Engineer: The target is a tetratricopeptide repeat protein from Shewanella, possibly a single domain of it: MNMIKSFVNTAHLYRLGHEAEASVALRQCIDEMEKNYPEVIKRPTFGQIISPMLQAQERQDWLALADYLEYELPQLF

The starting binder is an antibody Fv: VH: EVQLVESGGGLVQPGGSLRLSCAASGFTFLIYTMNWVRQAPGKGLEWVGEIKPEYKGYTTHYAESVKGRFTISRDDSKNSLYLQMNSLKTEDTAVYYCARYQGDLFPIGGYGLGMDPWGQGTTVTVSS VL: DIVMTQTPLSLSVTPGQPASISCKSSQSLVYSNGITLLNWVLQKPGQSPQRLIYEATNRASGVPDRFSGSGSGTDFTLKISRVEAEDVGVYYCMQLYSLPTFGQGTKLEIK

The predicted pose of the binder on its target:
């Protein structure tokens, strides 16, 4: 499965207001990255993107979260 | 391979101190809440405490039995979790495990994913 | 703290026969989003604990389908449809609704 397509599809679910479904998809994206892309998750740049992305989730800023998924995370691939 | 490896256990006298380490590999350590759980000889599992990731403010929580004596810390640059144990008592004798918690990573959508993986454990003996 | 009570505390089973372990919580473990925050954990002899069931009913990766979890609210059951020798160990329920607490454990042995 193409990781960039998965990130973009998840971002679109957040933008459409389907936050519960989007959160399941986001979990699947993280699981896939940890399983199949260990070299990517080791990079400091991954941490620099993933932490503020999850902080946006904490404050329920779904559009910021979607921006990280659509525009920031794909840059690692 | 997702892996947790504890170290630093040993024999210590009551009133003494000991510091445990947990080395993590194979996952994005910096985004997970980490836990210490202990097991006294012949007894069941007892949760000791947690430390939340940076994006949740590194907040810590402790079981009442260890509050004020134990301190949990982490170093995300080293993928390491620590347990500083002070004023040790004989009842602190146990195998100490570290465990990764995933349950608060995705609060919307319901994620009771629990603790996985667990490390192999390190033994602390508090005895005269 | 939420008290978790397991029964029985010890269980001896002939290989191939079913086993059932009960866990009761002192309050509901259903979170506001509808998810039941109950895990089952297995500790085999000489090994560290391992996650068996999450969210009361879902098997963790690699767990055989002879294990099943059921229940919601305050009453939970772990069933093994056909006990095998490798299933020996101590089974714990654990709640995640608040600061984690464990049941006392149920030791499963082979007759």
């Amino acid at each position: 499965m193409n990781m960039i397509k998965s990130f973009v599809n998840t971002a679109h679910l957040y933008r459409l207001g389907h936050e519960a479904e989007a959160s399941v998809a986001l979990r699947q994206c993280i699981d896939e990255m940890e399983k199949n892309y260990p070299e990517v998750i080791k990079r400091p740049t991954f941490g620099q993107i993933i932490s503020p992305m999850l902080q946006a989730q904490e404050r329920q800023d779904w559009l910021a979260l979607a921006d990280y998924l659509e525009y920031e995370l794909p840059q690692l691939f | 391979e997702v892996q947790l490896v504890e170290s630093g256990g040993g024999l210590v006298q009551p009133g003494g101190s000991l510091r445990l380490s947990c080395a993590a590999s194979g996952f994005t350590f910096l985004i997970y809440t980490m836990n210490w759980v202990r097991q006294a000889p012949g007894k069941g599992l007892e949760w000791v405490g947690e430390i939340k990731p940076e994006y949740k403010g590194y907040t810590t929580h402790y079981a009442e039995s260890v509050k004020g004596r134990f301190t949990i810390s982490r170093d995300d640059s080293k993928n390491s979790l620590y347990l500083q144990m002070n004023s040790l008592k004989t009842e602190d004798t146990a195998v100490y495990y570290c465990a990764r918690y995933q349950g608060d990573l995705f609060p919307i959508g319901g994620y009771g994913l629990g603790m996985d993986p667990w490390g192999q454990g390190t033994t602390v003996t508090v005895s005269s | 703290d939420i008290v978790m009570t397991q029964t029985p505390l010890s269980l001896s089973v002939t290989p191939g026969q079913p086993a059932s372990i009960s866990c009761k919580s002192s309050q509901s473990l259903v979170y506001s989003n509808g998810i039941t925050l109950l895990n089952w954990v297995l500790q085999k002899p000489g090994q560290s604990p391992q996650r068996l069931i999450y969210e009361a009913t879902n098997r963790a990766s690699g767990v055989p389908d002879r294990f099943s979890g059921s229940g919601s609210g305050t009453d939970f059951t772990l069933k093994i449809s056909r006990v095998e020798a490798e299933d020996v160990g101590v089974y714990y329920c654990m709640q995640l609704y608040s600061l984690p607490t464990f049941g006392q454990g149920t030791k499963l042995e082979i007759k």

How does it sit?

Analyst: Every structure and effect on binding here is computed, and none is measured. HC and LC are the binder's heavy and light chains, each numbered sequentially.

The HC loops lie against target helices. In CDR-H1, HC Thr28 and Tyr32 hydrogen-bond to target Glu34, while HC Ile31 rests on target Ile30, Ile50 and Leu54. In CDR-H2, HC Tyr55 and Lys56 meet target Glu58, the lysine through a salt bridge. CDR-H3 reaches from target Glu19 past Arg27 to Gln57.

Engineer: What does HC F106I do in the first trial?

Analyst: HC Phe106, in CDR-H3, lies against target Leu26, Arg27 and Ile30. By the score, the variant is level with the parent, meaning the best design so far, and is not kept. Isoleucine touches target Ser23 and Arg27, and HC Tyr32 gains a hydrogen bond to that arginine, perhaps offsetting the lost packing.

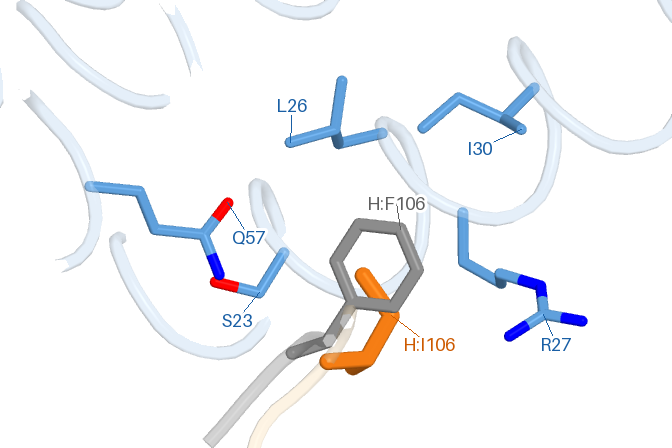
HC F106I, with the old side chain gray, the new one orange, and target Ser23, Leu26, Arg27, Ile30 and Gln57 blue. Throughout, dashed lines are the polar contacts of just the one model drawn; the text follows the consensus of the predictions, so the two can differ.

Engineer: And HC Q102R?

Analyst: HC Gln102, also in CDR-H3, only grazes target Arg27. The score is about the same, so the parent stays. The new arginine forms a salt bridge with target Asp31, whose benefit may be cancelled by the cost of taking water from both charges.

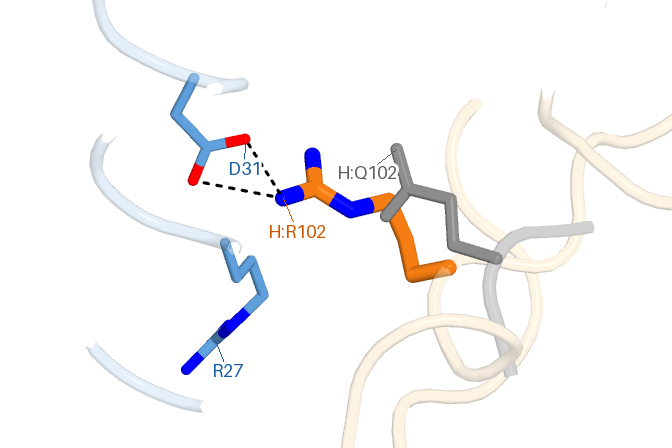
HC Q102R beside target Arg27 and Asp31.

Engineer: What about HC T28A?

Analyst: HC Thr28 hydrogen-bonds to target Glu34 and leans on Phe46. This variant is far superior by the score and becomes the parent. Alanine packs against both residues and bonds to Glu34 through its backbone, while HC Leu30 gains contact with target Phe46. The smaller side chain probably lets CDR-H1 settle more snugly.

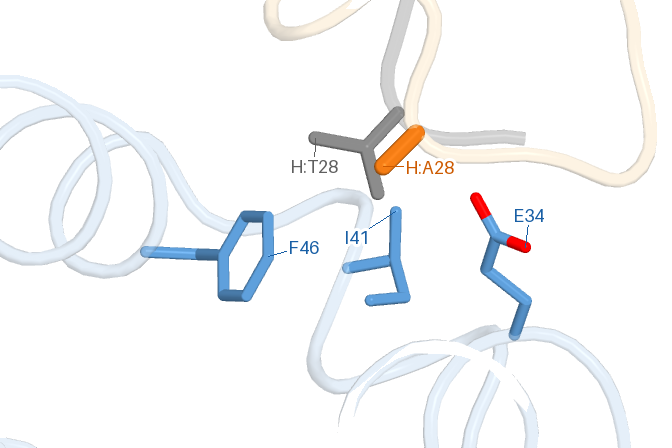
HC T28A with target Glu34, Ile41 and Phe46.

Engineer: With HC Ala28 in place, how does HC Y55T fare?

Analyst: In this parent, HC Tyr55 covers target Ser51, Leu54 and Glu58. By the score, threonine is far inferior. It touches target Leu54 and Gln55, and HC Glu54 gains a hydrogen bond to target Ser51. That apparently cannot replace a broad ring lying along successive helical turns.

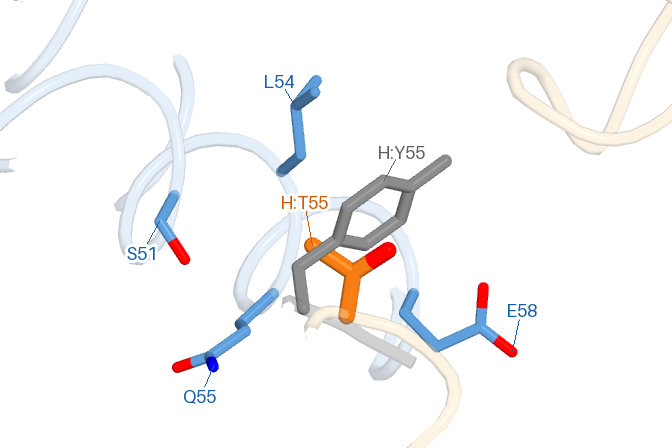
HC Y55T with target Ser51, Leu54, Gln55 and Glu58.

Engineer: What does HC F106I do on this parent?

Analyst: Here HC Phe106 rests only on target Arg27. The two designs again score about equally, and phenylalanine stays. Isoleucine keeps that contact, though HC Ile108 loses target Trp62. Packing against the arginine seems not to require a ring.

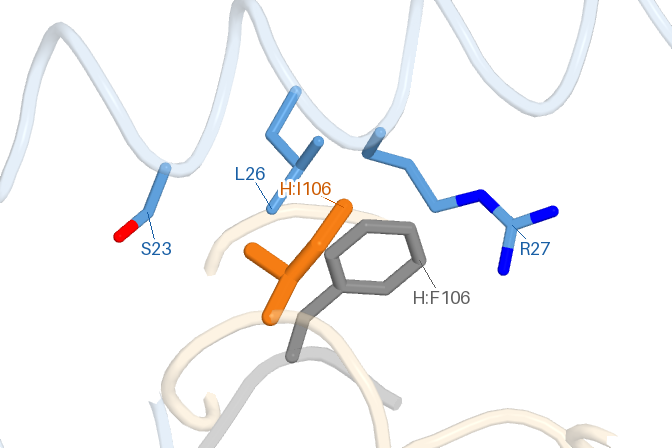
HC F106I near target Ser23, Leu26 and Arg27.

Engineer: And HC F106Y?

Analyst: This adds a hydroxyl to the ring resting on target Arg27. The result is level by the score and is not carried forward. Tyrosine holds the same contact, and HC Ile108 again loses target Trp62. The hydroxyl appears to find no useful partner.

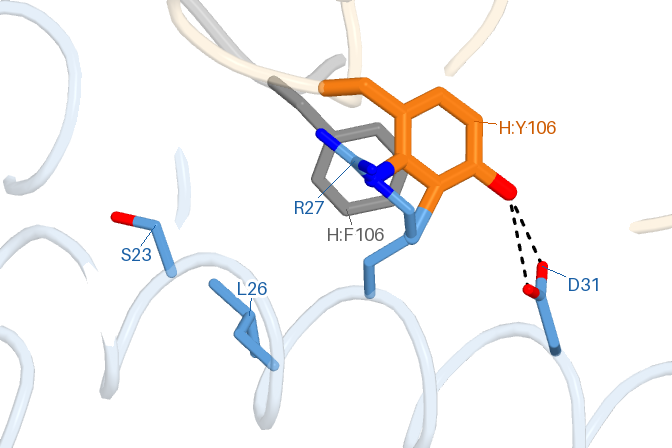
HC F106Y near target Ser23, Leu26, Arg27 and Asp31.

Engineer: What happens with HC F27P?

Analyst: HC Phe27, in CDR-H1, just brushes target Glu34 and Ile41. The variant is far inferior by the score. Proline contacts target Glu34, Pro38, Ile41 and Lys42, but HC Ala28 comes off target Phe46. Proline's constrained backbone may reshape the loop, gaining local contacts at its neighbor's expense.

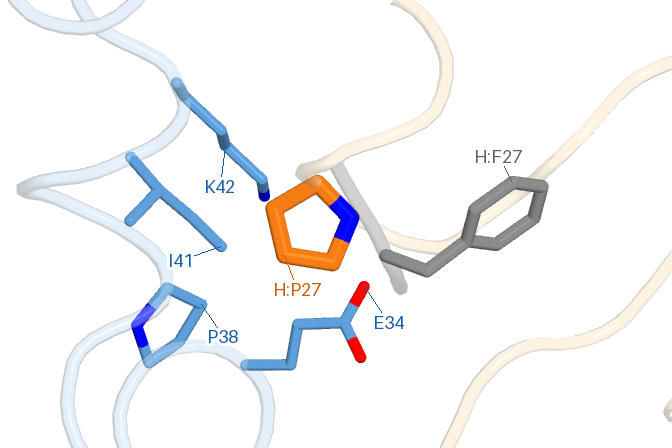
HC F27P with target Glu34, Pro38, Ile41 and Lys42.

Engineer: How about HC Y55G?

Analyst: That removes the side chain spanning target Ser51, Leu54 and Glu58. By the score, the design is far inferior to the parent. Glycine only skims the helix, and although HC Pro53 picks up target Leu54, HC Ile108 loses target Trp62. The missing ring is the likely cause, possibly compounded by a looser loop.

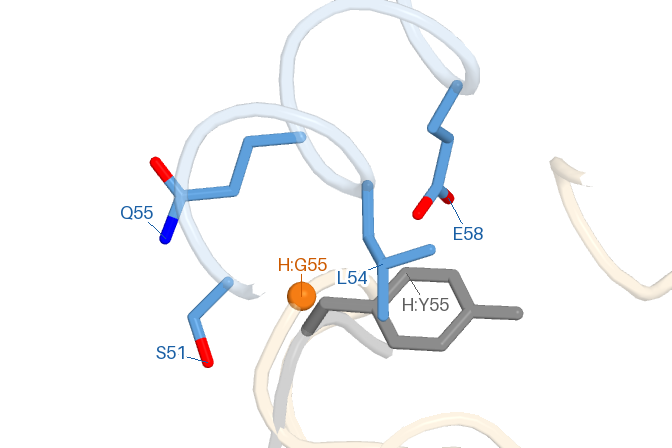
HC Y55G beside target Ser51, Leu54, Gln55 and Glu58.

Engineer: What does HC L113H do?

Analyst: HC Leu113, in CDR-H3, has only a glancing contact with target Arg27 in this parent. The score hardly moves, so leucine stays. Histidine makes no lasting target contact, while HC Phe106 gains target Ile30 and HC Tyr111 gains target Arg27. The leucine probably contributes little directly.

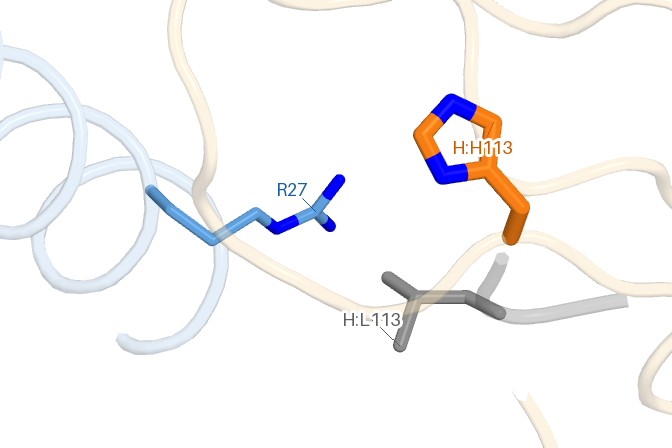
HC L113H near target Arg27.

Engineer: And HC Y55N?

Analyst: A short amide replaces the ring on target Ser51, Leu54 and Glu58. This is inferior by the score. Like threonine, asparagine meets target Leu54 and Gln55 while HC Glu54 bonds to target Ser51. HC Ile108 also loses target Trp62. The amide seems too small to cover the tyrosine's stretch of helix.

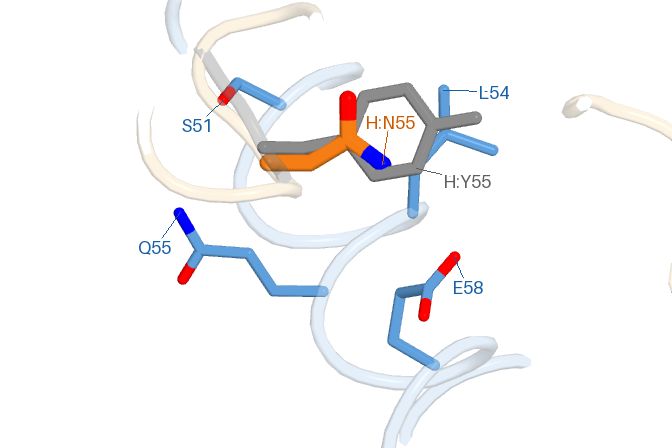
HC Y55N with target Ser51, Leu54, Gln55 and Glu58.

Engineer: What about HC Y101N?

Analyst: HC Tyr101, in CDR-H3, has no persistent contact with the target. The variant is superior by the score and becomes the parent, carrying HC T28A+Y101N. Asparagine has no such contact either, but HC Phe106 gains target Ile30 and HC Ile108 gains target Ser23. The effect looks indirect, perhaps because removing a bulky ring lets the loop sit differently.

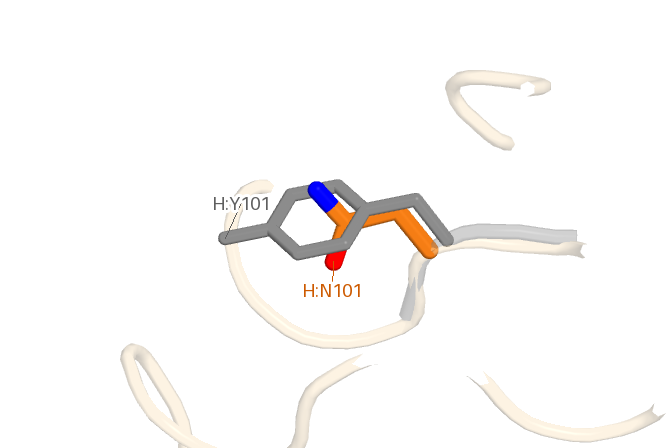
HC Y101N, with no target residue close enough to draw.

Engineer: How does HC F27R fare on that parent?

Analyst: HC Phe27 now lies against target Glu34. By the score, arginine is far inferior. It contacts target Ile41 and Lys42, and HC Arg100 gains a salt bridge to target Glu34. However, HC Ala28 loses its backbone bond to target Glu34 and its packing against Ile41 and Phe46. Unseating that residue probably outweighs the new charge pair.

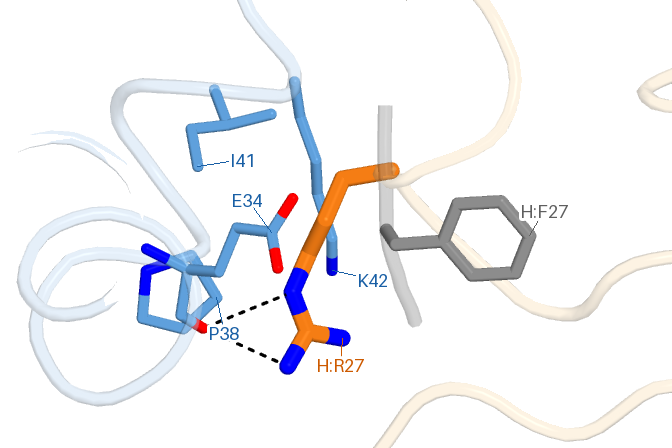
HC F27R, with the old binder laid onto the new pose, near target Glu34, Pro38, Ile41 and Lys42.

Engineer: What happens with HC L105F?

Analyst: HC Leu105, in CDR-H3, sits on target Leu54 and bonds through its backbone to target Gln57. The change is inferior by the score. Phenylalanine keeps both interactions and adds target Leu26, Arg27 and Ile30, but HC Phe106 loses target Ile30 and HC Ile108 loses target Ala20. The larger side chain may crowd its neighbors out of place.

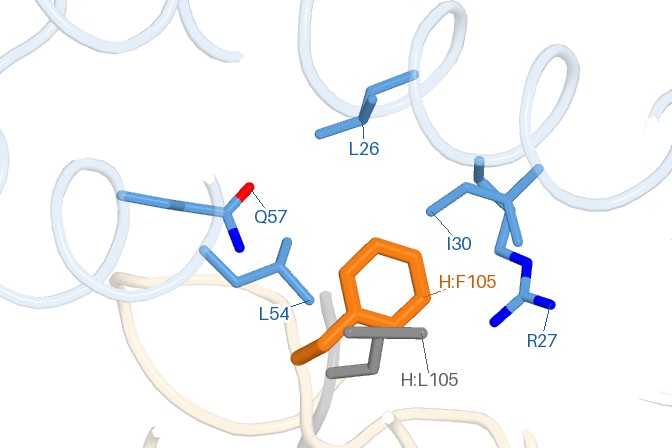
HC L105F among target Leu26, Arg27, Ile30, Leu54 and Gln57.

Engineer: And HC F27H?

Analyst: The ring against target Glu34 becomes smaller and more polar. By the score, this design is inferior to the parent. Histidine still touches Glu34, and HC Leu105 gains target Ile30, so the contacts do not explain the drop.

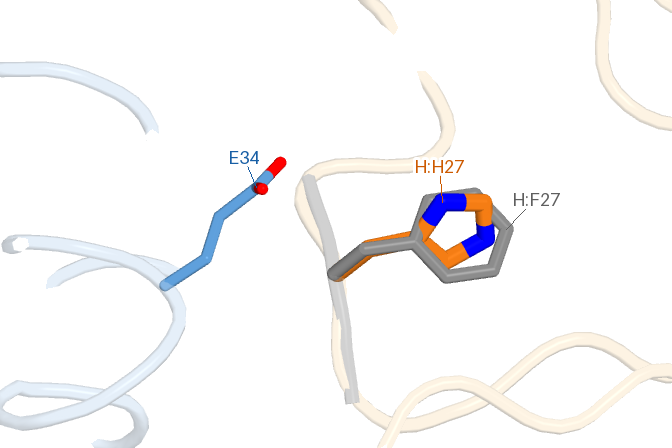
HC F27H beside target Glu34.

Engineer: What does HC Y55P do?

Analyst: HC Tyr55 here spans target Ser51, Leu54, Gln55 and Glu58. Proline is inferior by the score. It retains only Leu54 and Gln55. Elsewhere, HC Glu54 bonds to target Ser51 and HC Phe106 gains target Leu26, while HC Ala28 loses target Ile41. Reduced coverage of the helix is again the likely reason.

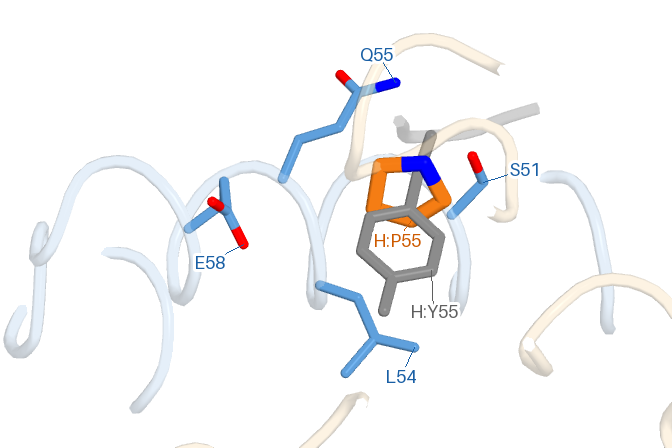
HC Y55P with target Ser51, Leu54, Gln55 and Glu58.

Engineer: How about LC Y31K?

Analyst: LC Tyr31, in CDR-L1, has no stable contact with the target. The variant is on a par with the parent by the score and is not kept. Lysine finds no steady partner either, probably because the position lies outside the interface.

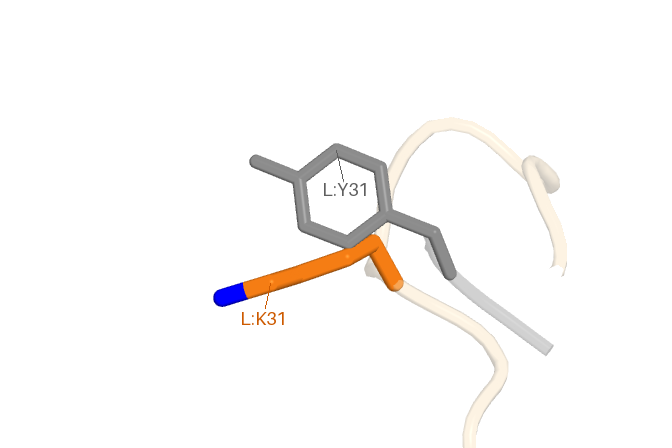
LC Y31K, with no target residue near enough to show.

Engineer: Which design ranks highest overall?

Analyst: The one with HC T28A+Y101N, which is far superior to the start by the score and has a confidently predicted interface. Its sequence is: VH: EVQLVESGGGLVQPGGSLRLSCAASGFAFLIYTMNWVRQAPGKGLEWVGEIKPEYKGYTTHYAESVKGRFTISRDDSKNSLYLQMNSLKTEDTAVYYCARNQGDLFPIGGYGLGMDPWGQGTTVTVSS VL: DIVMTQTPLSLSVTPGQPASISCKSSQSLVYSNGITLLNWVLQKPGQSPQRLIYEATNRASGVPDRFSGSGSGTDFTLKISRVEAEDVGVYYCMQLYSLPTFGQGTKLEIK

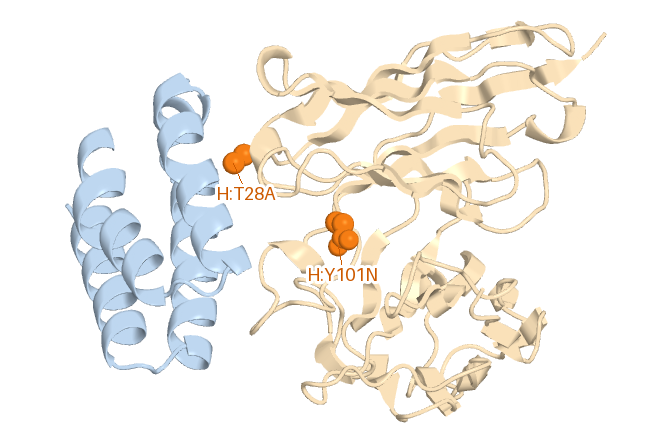
The whole final complex, with the target pale blue, the binder pale orange and the side chains of HC T28A+Y101N as orange spheres.

Engineer: What does this target want from a binder?

Analyst: The predictions favor CDR-H1 seated against target Glu34, Ile41 and Phe46, with a small alanine at HC 28 whose backbone makes the hydrogen bond. Beside it, they prefer HC Phe27 to histidine, and especially to proline or arginine. HC Ile31 and Tyr32 supply further contacts, though no trial varies them.

Along target Ser51 to Glu58, they favor the broad ring of HC Tyr55 over every smaller replacement tried, next to the salt bridge from HC Lys56. In CDR-H3, they prefer leucine to phenylalanine at HC 105, against target Leu54, and asparagine to tyrosine at HC 101, away from direct contact. HC 106 tolerates phenylalanine, tyrosine or isoleucine against target Arg27, while HC Ile108 covers the patch around target Ala20.

The predictions argue against adding contacts that displace well-seated neighbors, and a new salt bridge alone is no reason to expect tighter binding.